The target is a type I restriction endonuclease from Mycobacterium sp., possibly just one domain of it. The site spans several strands, nearby loops and part of a helix, mixing hydrophobic and charged side chains. The binder is a nanobody, numbered sequentially along its chain. All structures and effects on binding are a model's best guesses, not measurements.

Target sequence: MSEFADDAEKVEVPPPDMGKALSATAGGDSVSKLAAYRKCAERVRAAWPAFAAERRRRLQQGGGGQPVEKIAENILENLFTTVLDWPIENVRPQVERADIVLTRLGLKYLVLEVKRPGWLTGRQSAIEAALRQARRYADDQRVKAVAVSDSIMLYAADVVRGELRPRVWLQLDTEEAPDDLWWLSVHG

Starting nanobody: QVQLVESGGGLVQAGGSLRLSCGASGTIFRRSIMGWYRQASGKQRELVASITRDGITNYADSVKGRFTISRDNAKNTVYLQMNSLKPEDTAVYYCKAMRAGGVGLEQYWGQGTQVTVSS

Structure prediction before any mutation:
Amino acid sequence: MSEFADDAEKVEVPPPDMGKALSATAGGDSVSKLAAYRKCAERVRAAWPAFAAERRRRLQQGGGGQPVEKIAENILENLFTTVLDWPIENVRPQVERADIVLTRLGLKYLVLEVKRPGWLTGRQSAIEAALRQARRYADDQRVKAVAVSDSIMLYAADVVRGELRPRVWLQLDTEEAPDDLWWLSVHG
Amino acid sequence: QVQLVESGGGLVQAGGSLRLSCGASGTIFRRSIMGWYRQASGKQRELVASITRDGITNYADSVKGRFTISRDNAKNTVYLQMNSLKPEDTAVYYCKAMRAGGVGLEQYWGQGTQVTVSS
């Protein structure tokens, strides 16, 4: 029984107001960089309805004999490949101890811990445990970012000198793509 | 700040039914994953049921098949229909709204409503 299960809503990693609001702008102000950003954002918005429908369909139907965590993994693989433009060969399930590893230039870029659907909307202790696991991944200095998701919510943070710097908390149950989602695209 | 207001608790015999309601402001409700949690005396607060904005539900194993969560977005209200109640369902039931806000997680709790199931 976790001592953190009272009705106080504290997250053991940085509180919501410690994080930096993520900028919608990807970088400098050159015309070509702005055009690339707009094209990425347009692609995310265009891809979102099909993703959202497929996510809902999979969550409503269950796993058909698969473990419930696999449902969330498949949804998240689709998110990164079909919405966020990661090449399928760079989305690696079950590499080492991580549930999903995104690679870039042959290096581990983001390590994603996957929880069964609803885990992050459950007890406060479950949220804290998932965030503690993300912190352990930060000890790997070759990892650029960590994330935790249950296919309903997603938390992501950058790893800077072994410390987590919060990047986003996202809801994936939204009608439109979350504004900050594009930071997780292969181009972000 | 917005408050969540629960109603519908009370005393009921085992095997009976209750329906809990929770209302919230529209700006918080419409963007939130809504949930019902309960806390029995001396125990940790636990999830009972949750429902996403797009209708995906999640239930604790102990209540599956007996409880049904639903939401009415036009009325900014979430409901918990509790059937086949058992003495072990006795607890204070809390409504919760949860939504992402930038780099943080926003969580709002109601004051709670007592449900007591007598044998």

## Trial 1

What follows from R to Y at position 53 and D to Y at position 54, both in CDR2? The pair is predicted to destabilize the complex greatly. Both tyrosines make backbone hydrogen bonds to target D173, but the pose shifts and binder D54's salt bridge to target R55 disappears. Losing that charge pairing may be the main cost.

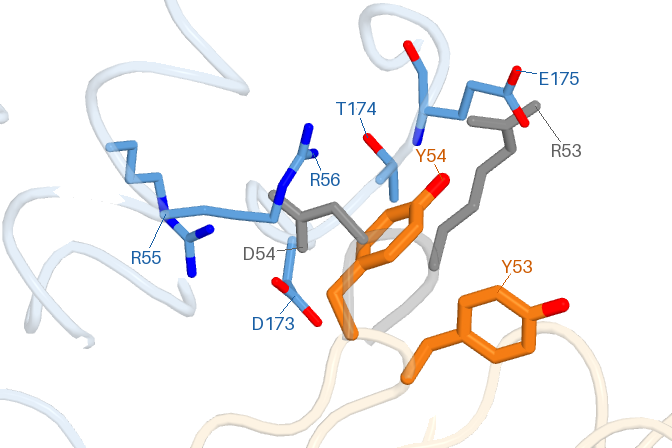
Tyrosines at binder positions 53 and 54 near target R55, R56 and D173, with old side chains gray, new ones orange and target residues blue. Only one of the repeated predictions is pictured each time, with dashes for its possible hydrogen bonds; the discussion ignores those that don't recur across predictions.

## Trial 2

How do S to L at position 50 and R to F at position 53 fare in CDR2? Predicted stability is essentially unchanged. Leucine rests against target T121, which serine only grazed, while phenylalanine keeps the backbone hydrogen bond to target D173 but loses arginine's packing there. The pose shifts, and the starting design remains the running best.

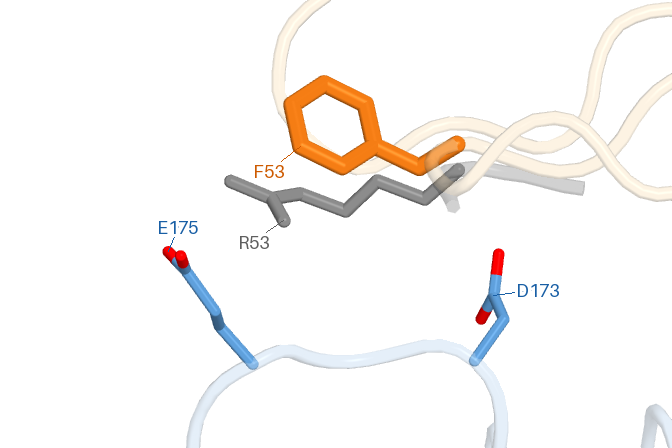
R to F at position 53, beside target D173 and E175.

## Trial 3

What about G to A at position 104 and E to Y at position 106, in CDR3? Together they are predicted to stabilize the complex, and both carry forward. Glycine hardly reached target W169, whereas alanine packs against target K10. Tyrosine brushes target E9, replacing a glutamate with no steady partner. Binder L105 gains a backbone hydrogen bond to target V11, so the loop may settle better along that strand.

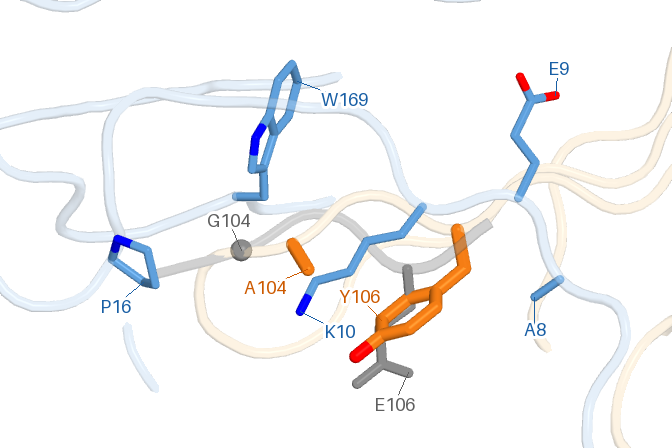
Alanine 104 and tyrosine 106 of the binder, near target E9, K10 and W169.

## Trial 4

What do Q to Y at position 107 and Y to R at position 108 do at CDR3's end? They leave predicted stability about level and are not kept. Tyrosine retains the backbone hydrogen bond to target E9 but loses glutamine's bond to target Q124. Arginine trades packing on target A8 for a salt bridge with target D7. Gains and losses appear to cancel.

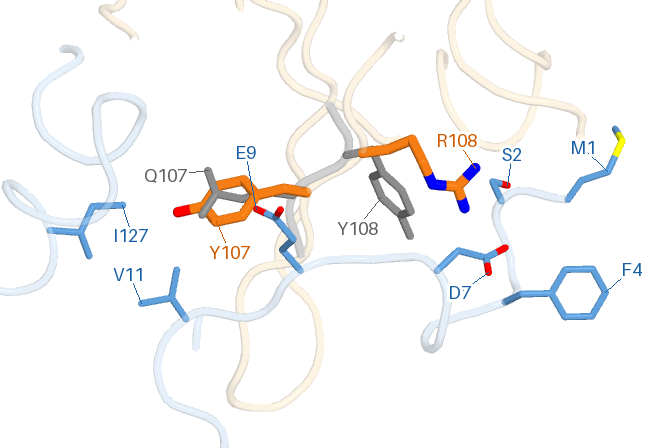
Tyrosine 107 and arginine 108 of the binder, near target D7, E9 and V11.

## Trial 5

What happens in CDR3 with M to A at position 98 and Y to E at position 106? The mutations are predicted to destabilize the complex. Methionine packed against target T121, while the short alanine only grazes target M153. The restored glutamate again finds no steady partner and may be unwelcome near target E9. Either could be responsible.

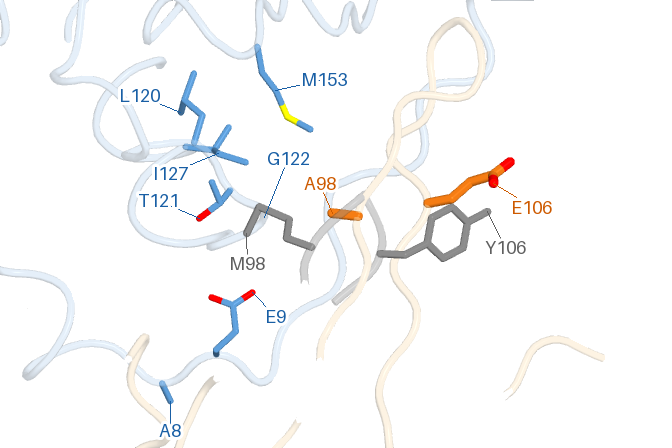
Alanine 98 and glutamate 106 of the binder, near target E9, T121 and M153.

## Trial 6

How does CDR3 respond to M to V at position 98 and A to W at position 100? Severe destabilization is predicted, and the model cannot place the binder reliably. Methionine lay against target T121, and alanine fitted against target W169 and L170 while its backbone bonded to Q171. Tryptophan may be too large there, though no new contacts can be read.

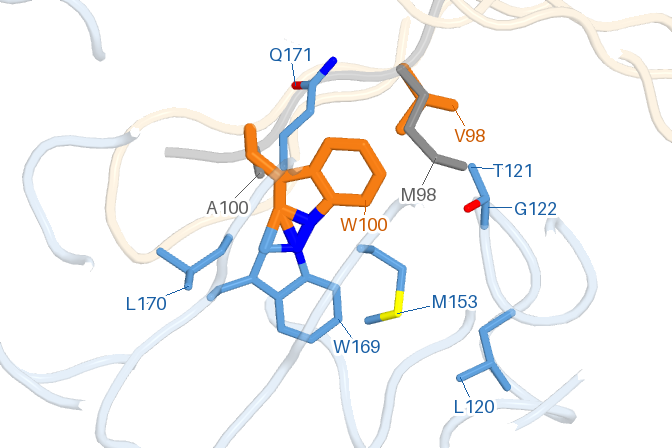
Valine 98 and tryptophan 100 of the binder, with target T121, W169, L170 and Q171.

## Trial 7

What comes of A to S at position 104 and L to P at position 105, in CDR3? This pair is predicted to destabilize the complex. Serine loses alanine's packing on target K10. Proline still touches target V11 and W169, but gives up leucine's contact with M153 and its backbone hydrogen bond to V11. Proline has no amide hydrogen to donate, a plausible cause.

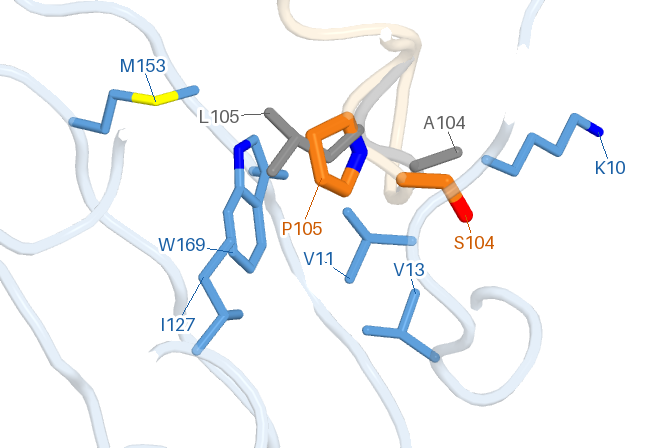
Serine 104 and proline 105 of the binder, near target K10, V11, M153 and W169.

## Trial 8

What is the effect of R to T at position 53 and N to I at position 58, in CDR2? The model predicts that they stabilize the complex, giving a new running best. Threonine keeps arginine's backbone hydrogen bond to target D173 and adds bonds to that residue's backbone and side chain. Isoleucine packs on target G118 and I152, where asparagine only skimmed P117 and G118. Both may contribute.

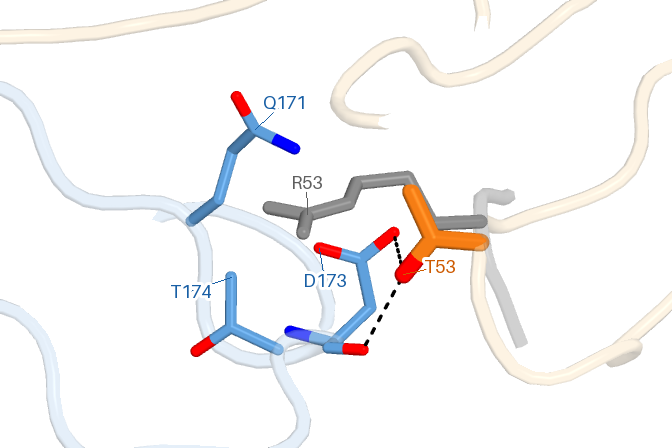
R to T at position 53, beside target Q171, D173 and T174.

## Trial 9

What about I to F at position 33 in CDR1, with Y to L at position 106 in CDR3? The combination is predicted to destabilize the complex. Phenylalanine meets target T121 and I152 in place of isoleucine's partners, M153 and D173. Leucine touches target K10, as tyrosine does in the running best. Binder L105 loses its packing on target V11 and M153, suggesting a disturbed CDR3.

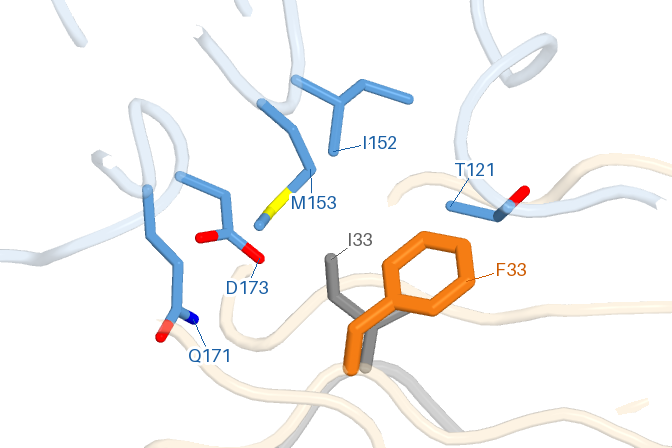
I to F at position 33, among target T121, I152, M153 and D173.

## Trial 10

How do D to H at position 54 in CDR2 and V to R at position 103 in CDR3 fare? They are predicted to destabilize the complex sharply. Histidine makes hydrogen bonds but forfeits aspartate's salt bridges, which in the running best reach both target R55 and R56. Arginine loosens valine's packing on target P166 and R167, perhaps because it brings like charges together.

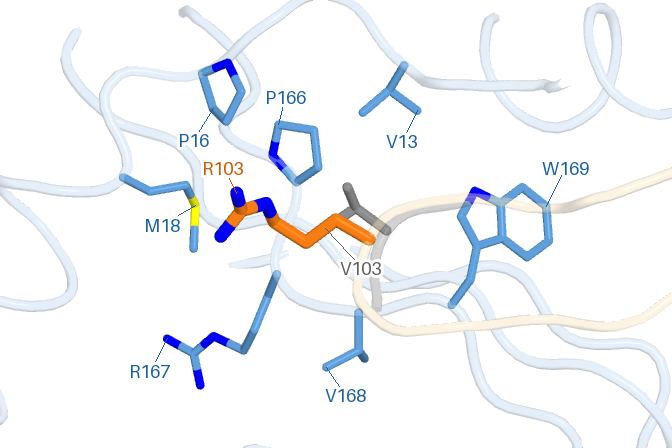
V to R at position 103, near target P166, R167 and W169.

## Trial 11

What follows from R to L at position 31 in CDR1 and V to T at position 103 in CDR3? No real change in stability is predicted, so the running best stays. Position 31 bonds to target Q171 through its backbone, which leucine does too. Threonine, shaped like valine, keeps target P166 and exchanges R167 for P16.

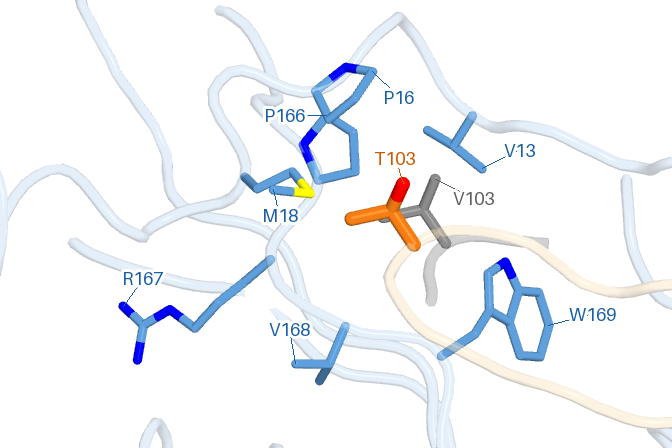
V to T at position 103, near target P16, P166 and R167.

## Trial 12

What happens with I to W at position 33 in CDR1 and Y to N at position 106 in CDR3? A large destabilization is predicted. Tryptophan keeps isoleucine's partners, adds target T121, I152 and Q171, and hydrogen bonds to D173. Asparagine still touches target K10. Yet binder L105 loses packing on target V11, and binder W109 its bond to target E9. Extra bulk at 33 may displace CDR3, though losing the tyrosine could also matter.

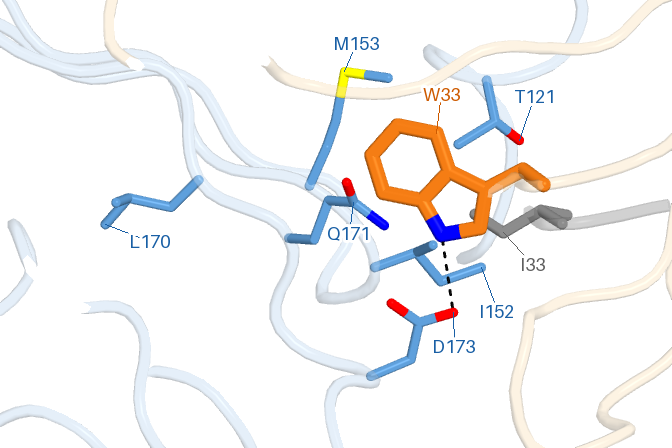
I to W at position 33, among target T121, I152, M153, Q171 and D173.

## Trial 13

What do T to E at position 52 and T to Y at position 53 do in CDR2? The two are predicted to destabilize the complex strongly. Glutamate gains a salt bridge with target R55, but loses packing on target I152 and puts negative charge beside D173. Tyrosine loses all of threonine's bonds to target D173. An aromatic at 53 was tolerated in trial 2, so ring size alone is an unlikely explanation.

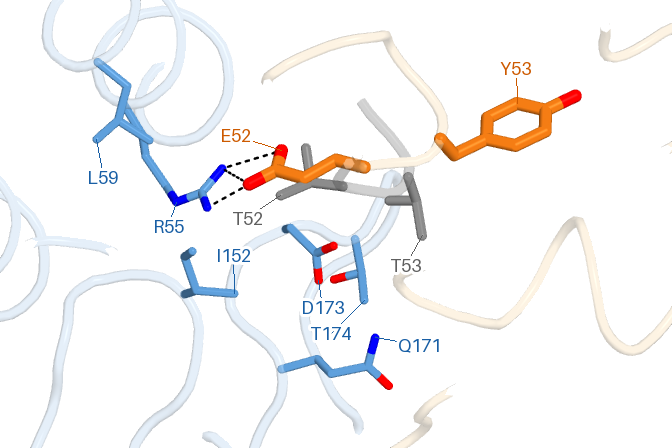
Glutamate 52 and tyrosine 53 of the binder, near target R55, I152 and D173.

## Trial 14

What about T to S at position 53 in CDR2 and Q to M at position 107 in CDR3? Predicted stability holds steady, and neither is kept. Serine preserves threonine's hydrogen bonds to target D173, suggesting the hydroxyl matters more than the methyl. Methionine keeps the backbone bond to target E9 while its packing moves to target V11.

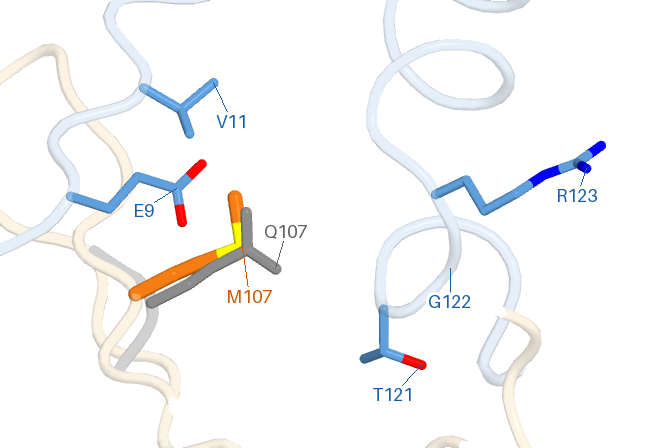
Q to M at position 107, near target E9 and V11.

## Trial 15

What comes of D to S at position 54 in CDR2 and Y to H at position 106 in CDR3? They are predicted to destabilize the complex heavily. Serine cannot form the salt bridges to target R55 and R56, and binder I56 loses its packing on target R56 and Q60. Histidine leaves target K10 and only brushes E9. Every replacement of binder D54 accompanies a large predicted loss, although none is tested alone.

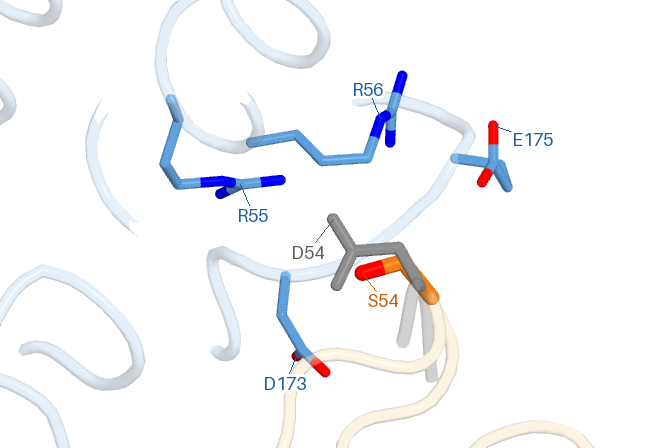
D to S at position 54, near target R55, R56 and D173.

## What the target wants

The overall best comes from trial 8. It carries T53, I58, A104 and Y106, and is predicted to form a far more stable complex than the starting design, with a confidently modelled interface.

Final nanobody: QVQLVESGGGLVQAGGSLRLSCGASGTIFRRSIMGWYRQASGKQRELVASITTDGITIYADSVKGRFTISRDNAKNTVYLQMNSLKPEDTAVYYCKAMRAGGVALYQYWGQGTQVTVSS

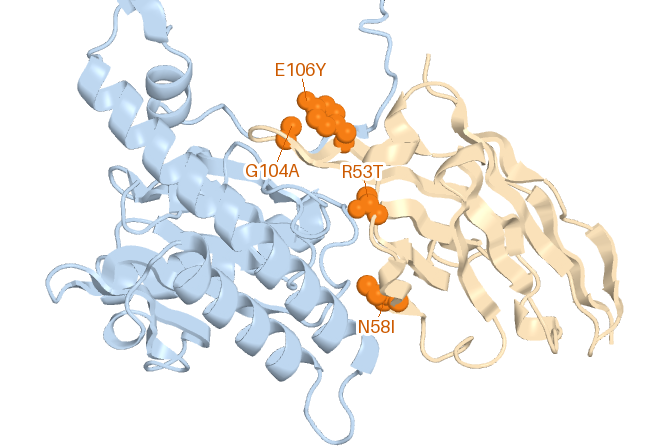
The final complex, target pale blue and binder pale orange, with side chains that differ from the start as orange spheres.

Because the mutations come in pairs, preferences at single positions are inferences. In CDR2, the predictions favor aspartate at 54 facing target R55 and R56, a small hydroxyl side chain at 53 for target D173, and threonine at 52 and isoleucine at 58 against target I152.

In CDR3, they favor methionine at 98 against target T121 and M153, and small alanine at 100 by target W169. Valine or threonine suits 103. Alanine at 104 and tyrosine at 106 lie against target K10, while leucine at 105 both packs on target V11 and bonds to its backbone. Positions 31 and 107, which bond through their backbones, appear more tolerant.

The predictions argue against removing the charge at 54, placing large rings at 33 or 100, shortening 98, or introducing glutamate at 52, arginine at 103 or proline at 105.